# Reading a nanobody's interface with a CheW-like protein

The target is a CheW-like domain-containing protein from Thermodesulfobacterium. The site centers on its N-terminal stretch of loops and a short helix, with nearby strands and loops alongside.

Target sequence: MKRIGSLQNFITVLPSNEKFLVLIDYPQLIDLEKLLKVKLGVTHEKKKRPAILWKEAEESKEFFYLVFLTASKKTSVSVDLDFCPNKNSLCKKFWFYRNSYVFQTLDQKLLAVKIKDVALISKIIYCGFCEDLDHLNKMNFIEI

The binder is a 112-residue nanobody, starting from: EVQLVESGGGLVQAGGSLRLSCVASGITLSRDILAWYRQPPGNERDWVATIYKSNTDYADSVKGRFTVSRDNAKNTLYLQMNSLEPEDTATYYCWDLNNDIWGQGTLVTVSS

In silico complex, binder last:
Amino acid sequence: MKRIGSLQNFITVLPSNEKFLVLIDYPQLIDLEKLLKVKLGVTHEKKKRPAILWKEAEESKEFFYLVFLTASKKTSVSVDLDFCPNKNSLCKKFWFYRNSYVFQTLDQKLLAVKIKDVALISKIIYCGFCEDLDHLNKMNFIEI
Amino acid sequence: EVQLVESGGGLVQAGGSLRLSCVASGITLSRDILAWYRQPPGNERDWVATIYKSNTDYADSVKGRFTVSRDNAKNTLYLQMNSLEPEDTATYYCWDLNNDIWGQGTLVTVSS
Repeated sequence: MKRIGSLQNFITVLPSNEKFLVLIDYPQLIDLEKLLKVKLGVTHEKKKRPAILWKEAEESKEFFYLVFLTASKKTSVSVDLDFCPNKNSLCKKFWFYRNSYVFQTLDQKLLAVKIKDVALISKIIYCGFCEDLDHLNKMNFIEI
Repeated sequence: EVQLVESGGGLVQAGGSLRLSCVASGITLSRDILAWYRQPPGNERDWVATIYKSNTDYADSVKGRFTVSRDNAKNTLYLQMNSLEPEDTATYYCWDLNNDIWGQGTLVTVSS
């Protein structure tokens, strides 16, 4: 089935501070690697990276927060994906590790991003609603 | 068992109005992200409108003419379509994003 429902079409109706599990697909991963000057493990066009997404409004402008996840390297900030229990069919084929961790850059920074431009996340795959992830609110965000 | 059923489509002259309904069974719509899509003949499905709680958004091509709404007591999603144009001719589908379930569609034909 062809992917339907760009995140851009849904993110505008989401309330602030609700968190979602998403997958970042190949074209978006390449764009983000270039913009952030980091390696996100893109080795072929089918690579996907899990992340946590939410938005906040600030002075009538909306900002989007994206926290990249990995299972392969433990860091100081973890995410228990049992708090994201209901995954839609677009994401059922992807294997999510219950104990995931915020992705760390080569310079040892935790990769959490504050985004103004919805086009940078318009092709992200929505997977499901998450609860109890408020500890992510306090991260140091890289603004782009 | 779990299904969405659209109705309200038909033939209408340009400038006219139609109200589409999408009735859910087996699930409760009140907490879900819901959308209308349309598929013009020979084309891909295009996004029309989204609703979540009291928040709505629309494709540019339908803003000001279409209104999405929901009646939680009837477990029904609506699309009010005003000032219809021939370009609005399509099969209209409702979608529940949370459950990833589509209706079977209702055909709207707008004649000049």

Residues are numbered sequentially along each chain, not by an antibody scheme. Every structure and binding effect here is computed, not measured. Substitutions are always in the nanobody, and each variant is built on and compared with the working design, the best so far.

## I33M+D100I

Problem: I33 in CDR1 rests on target F10, and D100 in CDR3 hydrogen-bonds to target S89. Does I33M+D100I raise, lower or preserve predicted binding?

Solution: It lowers predicted binding sharply, and no reliable pose emerges. Isoleucine cannot make the D100 hydrogen bond, but either substitution could be responsible.

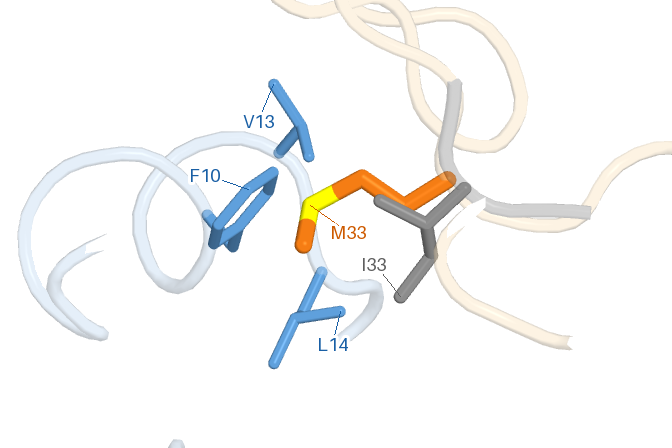
I33M is laid onto the earlier pose near target F10, V13 and L14, with the old side chain gray, the new one orange and target residues blue. These views use one predicted model apiece and draw its polar contacts as dashes; only those that persist from model to model count as bonds in the text.

## T50M+N55S+W95L

Problem: In CDR2, T50 and N55 hydrogen-bond to the backbone of target N9 and V13, respectively. T50 also touches target F10 and V13, while W95 in CDR3 covers target I4, G5 and F10. Could T50M+N55S+W95L boost binding?

Solution: No, predicted binding falls steeply, and the placement becomes uncertain. Methionine may crowd position 50, serine may fall short of the backbone, and leucine offers less surface than tryptophan.

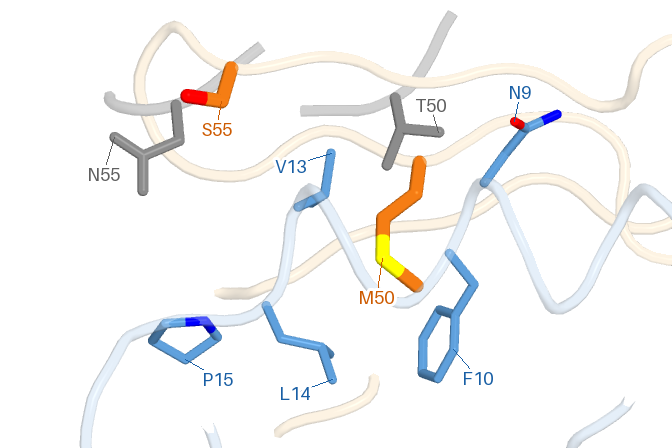
T50M and N55S are shown with target N9, F10 and V13.

## I33D

Problem: I33 lies against the ring of target F10. Following I33D, how does the binder compare with the working design?

Solution: It is predicted to bind far worse, with no dependable pose. Burying a charge against a phenyl ring probably costs water contacts that nothing replaces.

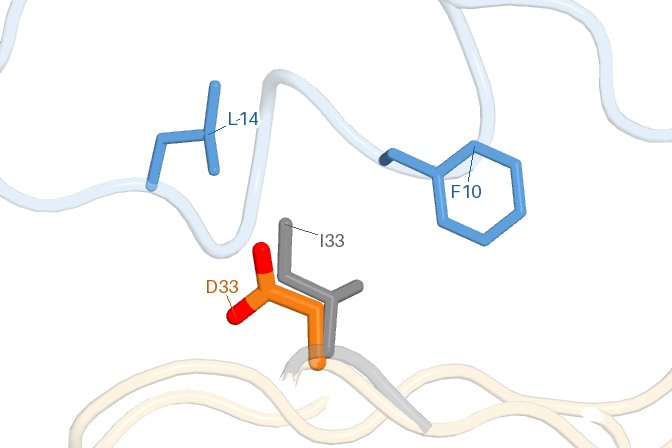
I33D is laid onto the earlier pose beside target F10 and L14.

## T50H+K53F+N98S

Problem: T50 contacts target N9, F10 and V13. K53 in CDR2 forms a salt bridge with target E18, and N98 in CDR3 grazes target N88. Does T50H+K53F+N98S raise, lower or preserve binding?

Solution: Predicted binding drops greatly, and the complex is unresolved. Phenylalanine cannot keep the salt bridge and histidine may be too bulky, though neither effect is isolated.

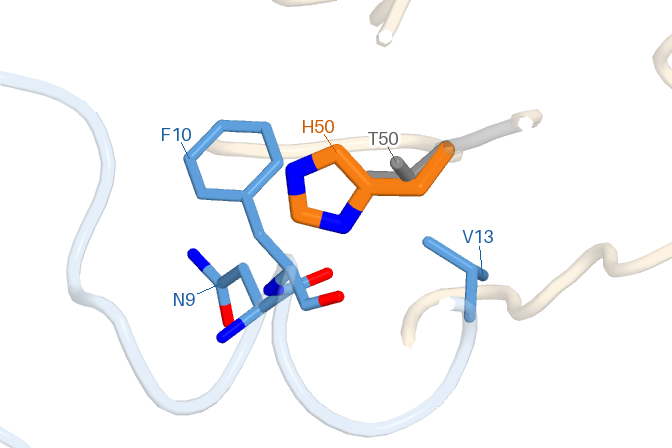
T50H is laid onto the earlier pose near target N9, F10 and V13.

## D57W

Problem: D57 in CDR2 sits against target T12 and hydrogen-bonds to it. Could D57W strengthen binding?

Solution: No, it is expected to weaken binding severely, leaving no clear pose. Aspartate can accept a hydrogen bond from threonine, a job the much larger tryptophan is poorly suited to.

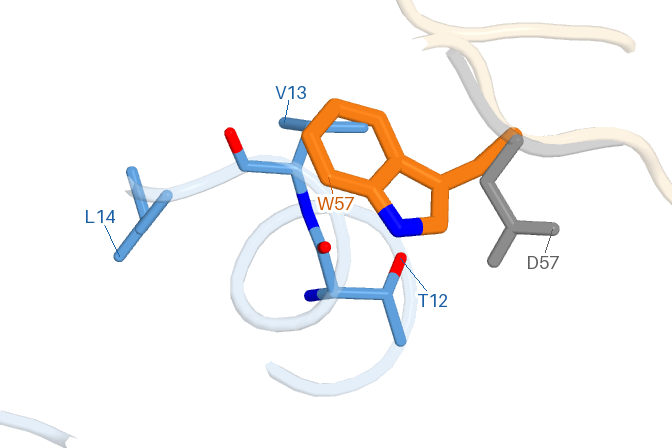
D57W is laid onto the earlier pose near target T12, V13 and L14.

## I33L+Y52Q+K53V

Problem: I33 touches target F10, Y52 in CDR2 lies on target V13 and P15, and K53 pairs with target E18. How does I33L+Y52Q+K53V compare with the working design?

Solution: Its predicted binding is far weaker, and it finds no convincing orientation. Losing an aromatic ring and a salt bridge together is a plausible cause.

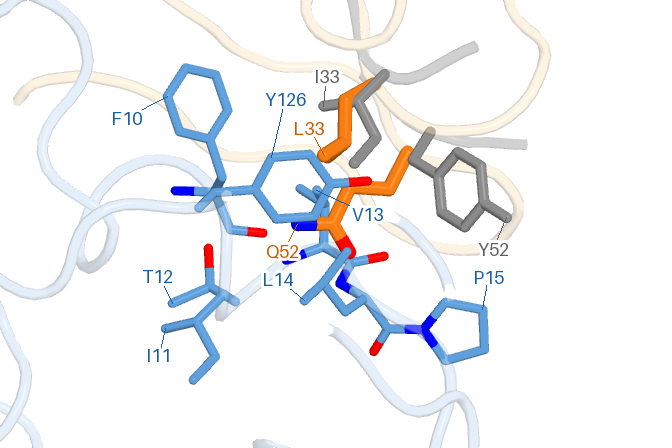
Y52Q and I33L are laid onto the earlier pose near target F10, V13, P15 and Y126.

## I33M+N98S

Problem: I33 contacts target F10, while N98 only skims target N88. Does I33M+N98S raise, lower or preserve binding?

Solution: It raises predicted binding, and this becomes the working design. M33 keeps target F10 and reaches Y126, while S98 brushes target N86. Methionine's longer, flexible chain may fill the hydrophobic patch better, although the pair shares the credit. In hindsight, D100I looks the likelier problem in the first variant.

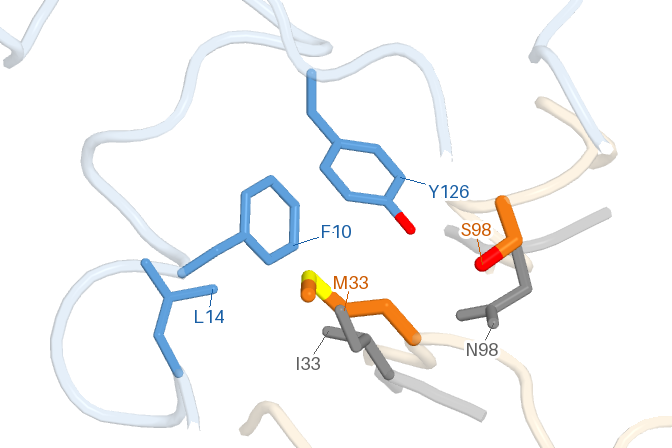
I33M and N98S are shown with target F10, L14 and Y126.

## D57K

Problem: D57 still hydrogen-bonds to target T12. Could D57K boost binding?

Solution: No, a large loss is predicted, with no trustworthy pose. Lysine is longer, oppositely charged and unable to accept a hydrogen bond. Together with D57W, this suggests the position needs a short acceptor.

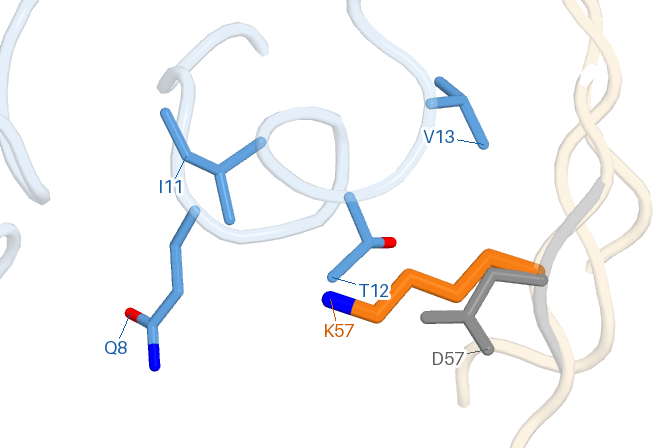
D57K is laid onto the earlier pose near target Q8, T12 and V13.

## Y52H

Problem: In the working design, Y52 touches target V13, P15 and F20 and hydrogen-bonds to target E18. How does the binder compare after Y52H?

Solution: It is expected to bind far worse, and its position is uncertain. The smaller, more polar ring probably cannot cover the nonpolar residues while also reaching E18.

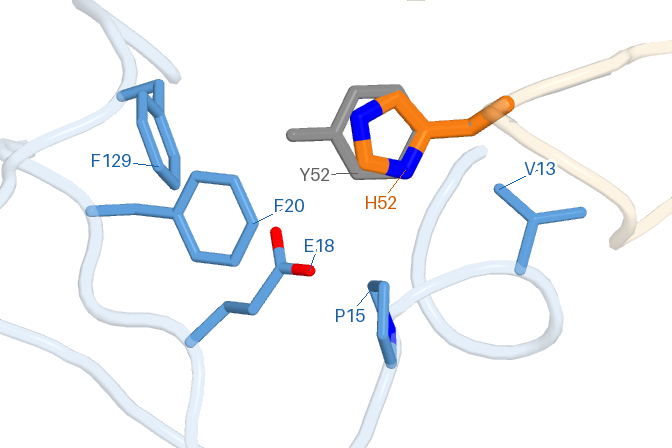
Y52H is laid onto the earlier pose near target V13, P15, E18 and F20.

## T56S

Problem: T56 in CDR2 makes only glancing contact with target V13. Does T56S raise, lower or preserve binding?

Solution: It raises predicted binding and is carried forward. S56 remains marginal, but in CDR3 the backbone of L97 gains a hydrogen bond to target N88. Removing a methyl group may let the nanobody settle differently; the local contacts do not explain the gain.

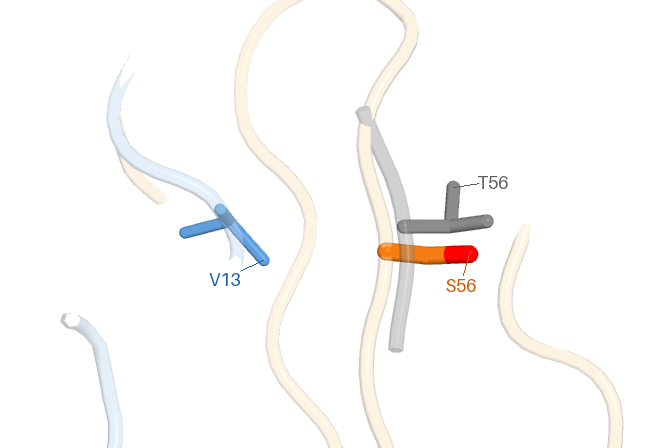
T56S is shown beside target V13.

## T50P+S54E+Y58S

Problem: T50 hydrogen-bonds to the target N9 backbone and touches target F10 and V13. S54 and Y58, also in CDR2, make no lasting contact. Could T50P+S54E+Y58S boost binding?

Solution: Yes, it is predicted to, and all three join the working design. P50 gives up the hydrogen bond but keeps target F10 and V13, while E54 and S58 stay off the target. A compact nonpolar ring may suit this spot, but proline's contribution is not isolated.

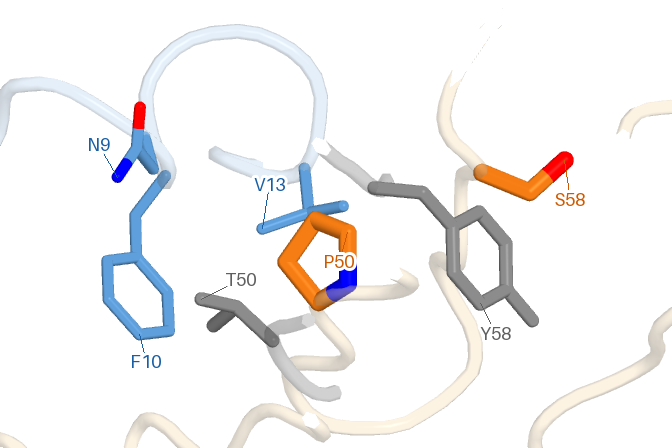
T50P and Y58S are shown with target N9, F10 and V13.

## R31N

Problem: R31 in CDR1 forms salt bridges with target E18 and E131 and leans on target F129. Following R31N, how does the binder compare?

Solution: It is predicted to bind worse, so arginine stays. N31 holds no stable contact, presumably because it lacks both the reach and the charge for this acidic patch.

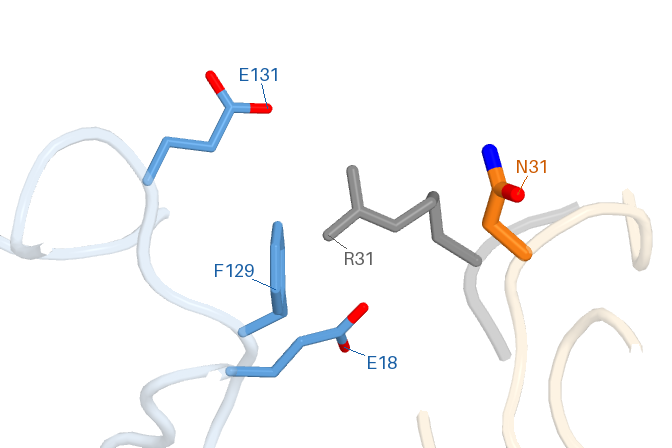
R31N is shown with target E18, F129 and E131.

## D32M+L34M+S56P

Problem: In CDR1, D32 has no persistent contact and L34 grazes target F10. S56 brushes target V13. Does D32M+L34M+S56P raise, lower or preserve binding?

Solution: It lowers predicted binding drastically, with no well-defined complex. Such light contacts do not explain the loss; altered loop shapes might.

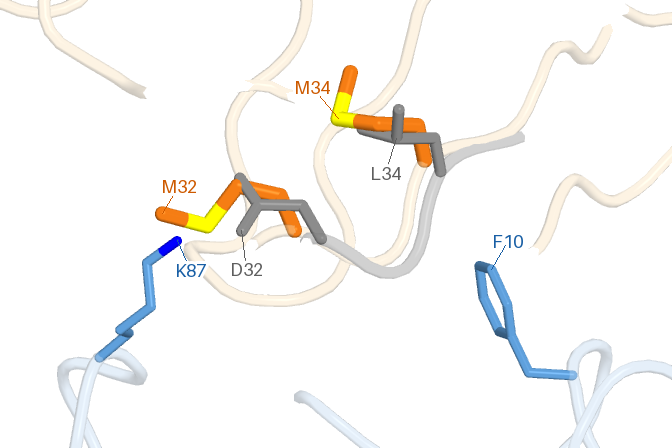
D32M and L34M are laid onto the earlier pose with target F10 and K87.

## D32Y+I51F+N99Y

Problem: D32 and CDR3's N99 make no sustained contact, and I51 in CDR2 just reaches target V13. Could D32Y+I51F+N99Y improve binding?

Solution: No, it is predicted to reduce binding greatly, and no credible pose appears. There is little contact to lose, so the added rings may instead crowd the loops or the interface.

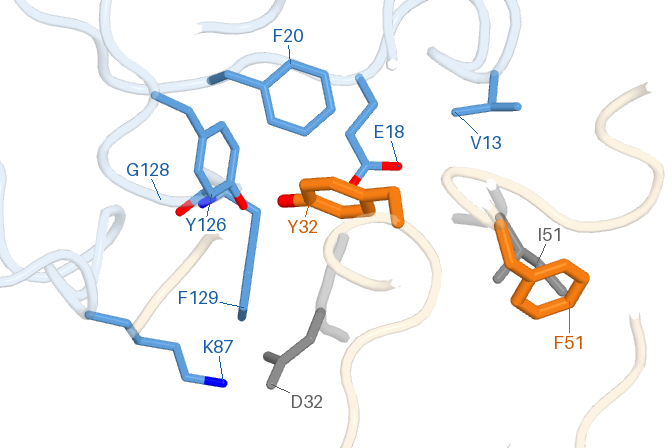
D32Y and I51F are laid onto the earlier pose with target V13, K87, Y126 and F129.

## P50L+Y52L+N55R

Problem: P50 touches target F10 and V13. Y52 spans target V13, P15, E18 and F20, and N55 hydrogen-bonds to the target V13 backbone. How does P50L+Y52L+N55R compare with the working design?

Solution: Predicted binding is far poorer, and the arrangement is unresolved. Leucine cannot make tyrosine's hydrogen bond to E18, and larger residues at 50 and 55 may not fit around V13.

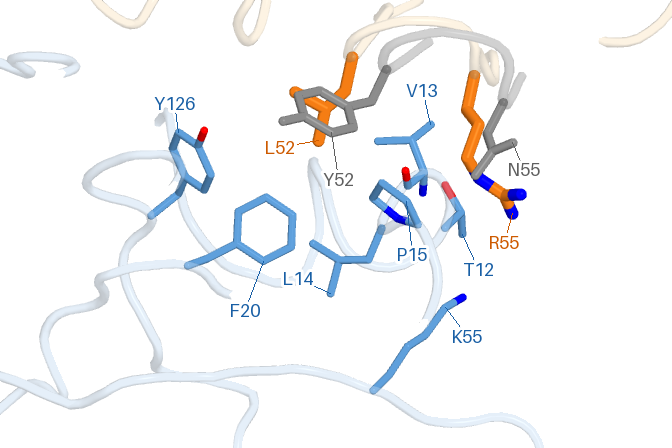
Y52L and N55R are shown with target V13, P15 and F20.

## M33I+P50T+L97E

Problem: M33 now touches target F10, L14, F20 and Y126, and P50 touches target F10 and V13. L97 lies against target G5, F10 and Y126, its backbone bonded to target N88. Does M33I+P50T+L97E raise, lower or preserve binding?

Solution: It lowers predicted binding sharply. T50 regains its hydrogen bond to target N9, but I33 keeps only target F10 and Y126, and E97 only F10. The binder's A35 and W95 also lose F10. A charge in this hydrophobic cluster is the likely culprit, though the reversions may contribute.

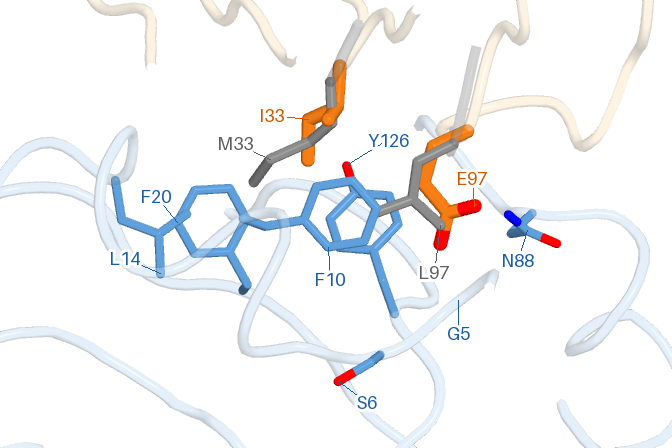
L97E and M33I are shown with target G5, F10, L14, F20, N88 and Y126.

## L34V+N55Y

Problem: L34 skims target F10, while N55 rests on target V13 and hydrogen-bonds to its backbone. Could L34V+N55Y boost binding?

Solution: No, a large drop is predicted. V34 still skims F10, and Y55 lies on target V13 and P15 without the hydrogen bond. The extra packing may not repay that loss, though valine could also disturb the nanobody's core.

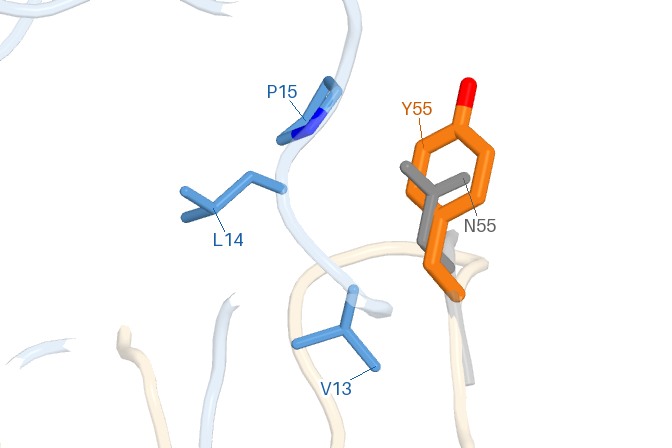
N55Y is shown with target V13, L14 and P15.

## D32E+S56E

Problem: D32 holds no regular contact, and S56 lightly touches target V13. Following D32E+S56E, how does the binder compare?

Solution: It is predicted to bind far worse and has no settled pose. The contacts offer little explanation, although a new charge near nonpolar V13 may be unfavorable.

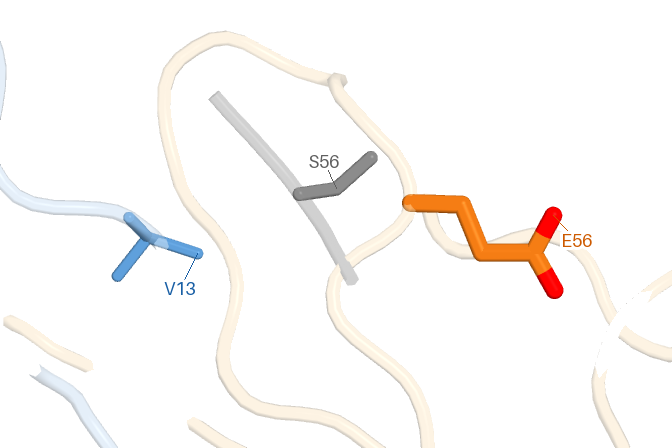
S56E is laid onto the earlier pose beside target V13.

## The final design

The best design carries I33M+T50P+S54E+T56S+Y58S+N98S. It is predicted to bind far better than the starting nanobody, with moderate confidence in the modelled interface.

Final sequence: EVQLVESGGGLVQAGGSLRLSCVASGITLSRDMLAWYRQPPGNERDWVAPIYKENSDSADSVKGRFTVSRDNAKNTLYLQMNSLEPEDTATYYCWDLSNDIWGQGTLVTVSS

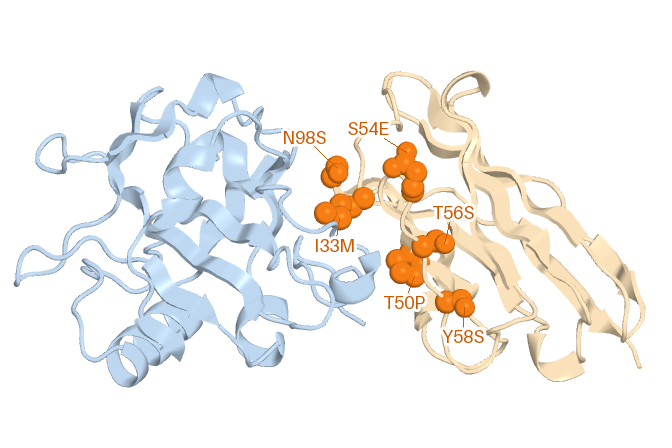
The final complex shows the target in pale blue, the binder in pale orange and side chains that differ from the start as orange spheres.

## What this target wants

The predictions favor a hydrophobic cluster around target F10, formed by the binder's M33, A35, P50, W95 and L97. Flexible methionine suits position 33, while a compact residue suits 50.

Around that cluster, they favor specific polar partners. The binder's R31 and K53 supply positive charge for target E18, with R31 also reaching E131. Y52 provides a ring for target V13, P15 and F20 and a hydroxyl for E18. Short hydrogen-bonding side chains at 55 and 57 meet the target V13 backbone and T12, and framework Y37 and W47 contact target N9. Serine is preferred at 56.

The predictions argue against charge at 33 and probably 97, bulk at 50, 55 or 57, and replacing R31 or Y52. Even lightly engaged positions call for caution: every variant that changes D32 or L34 fares far worse in the models, though always alongside other substitutions.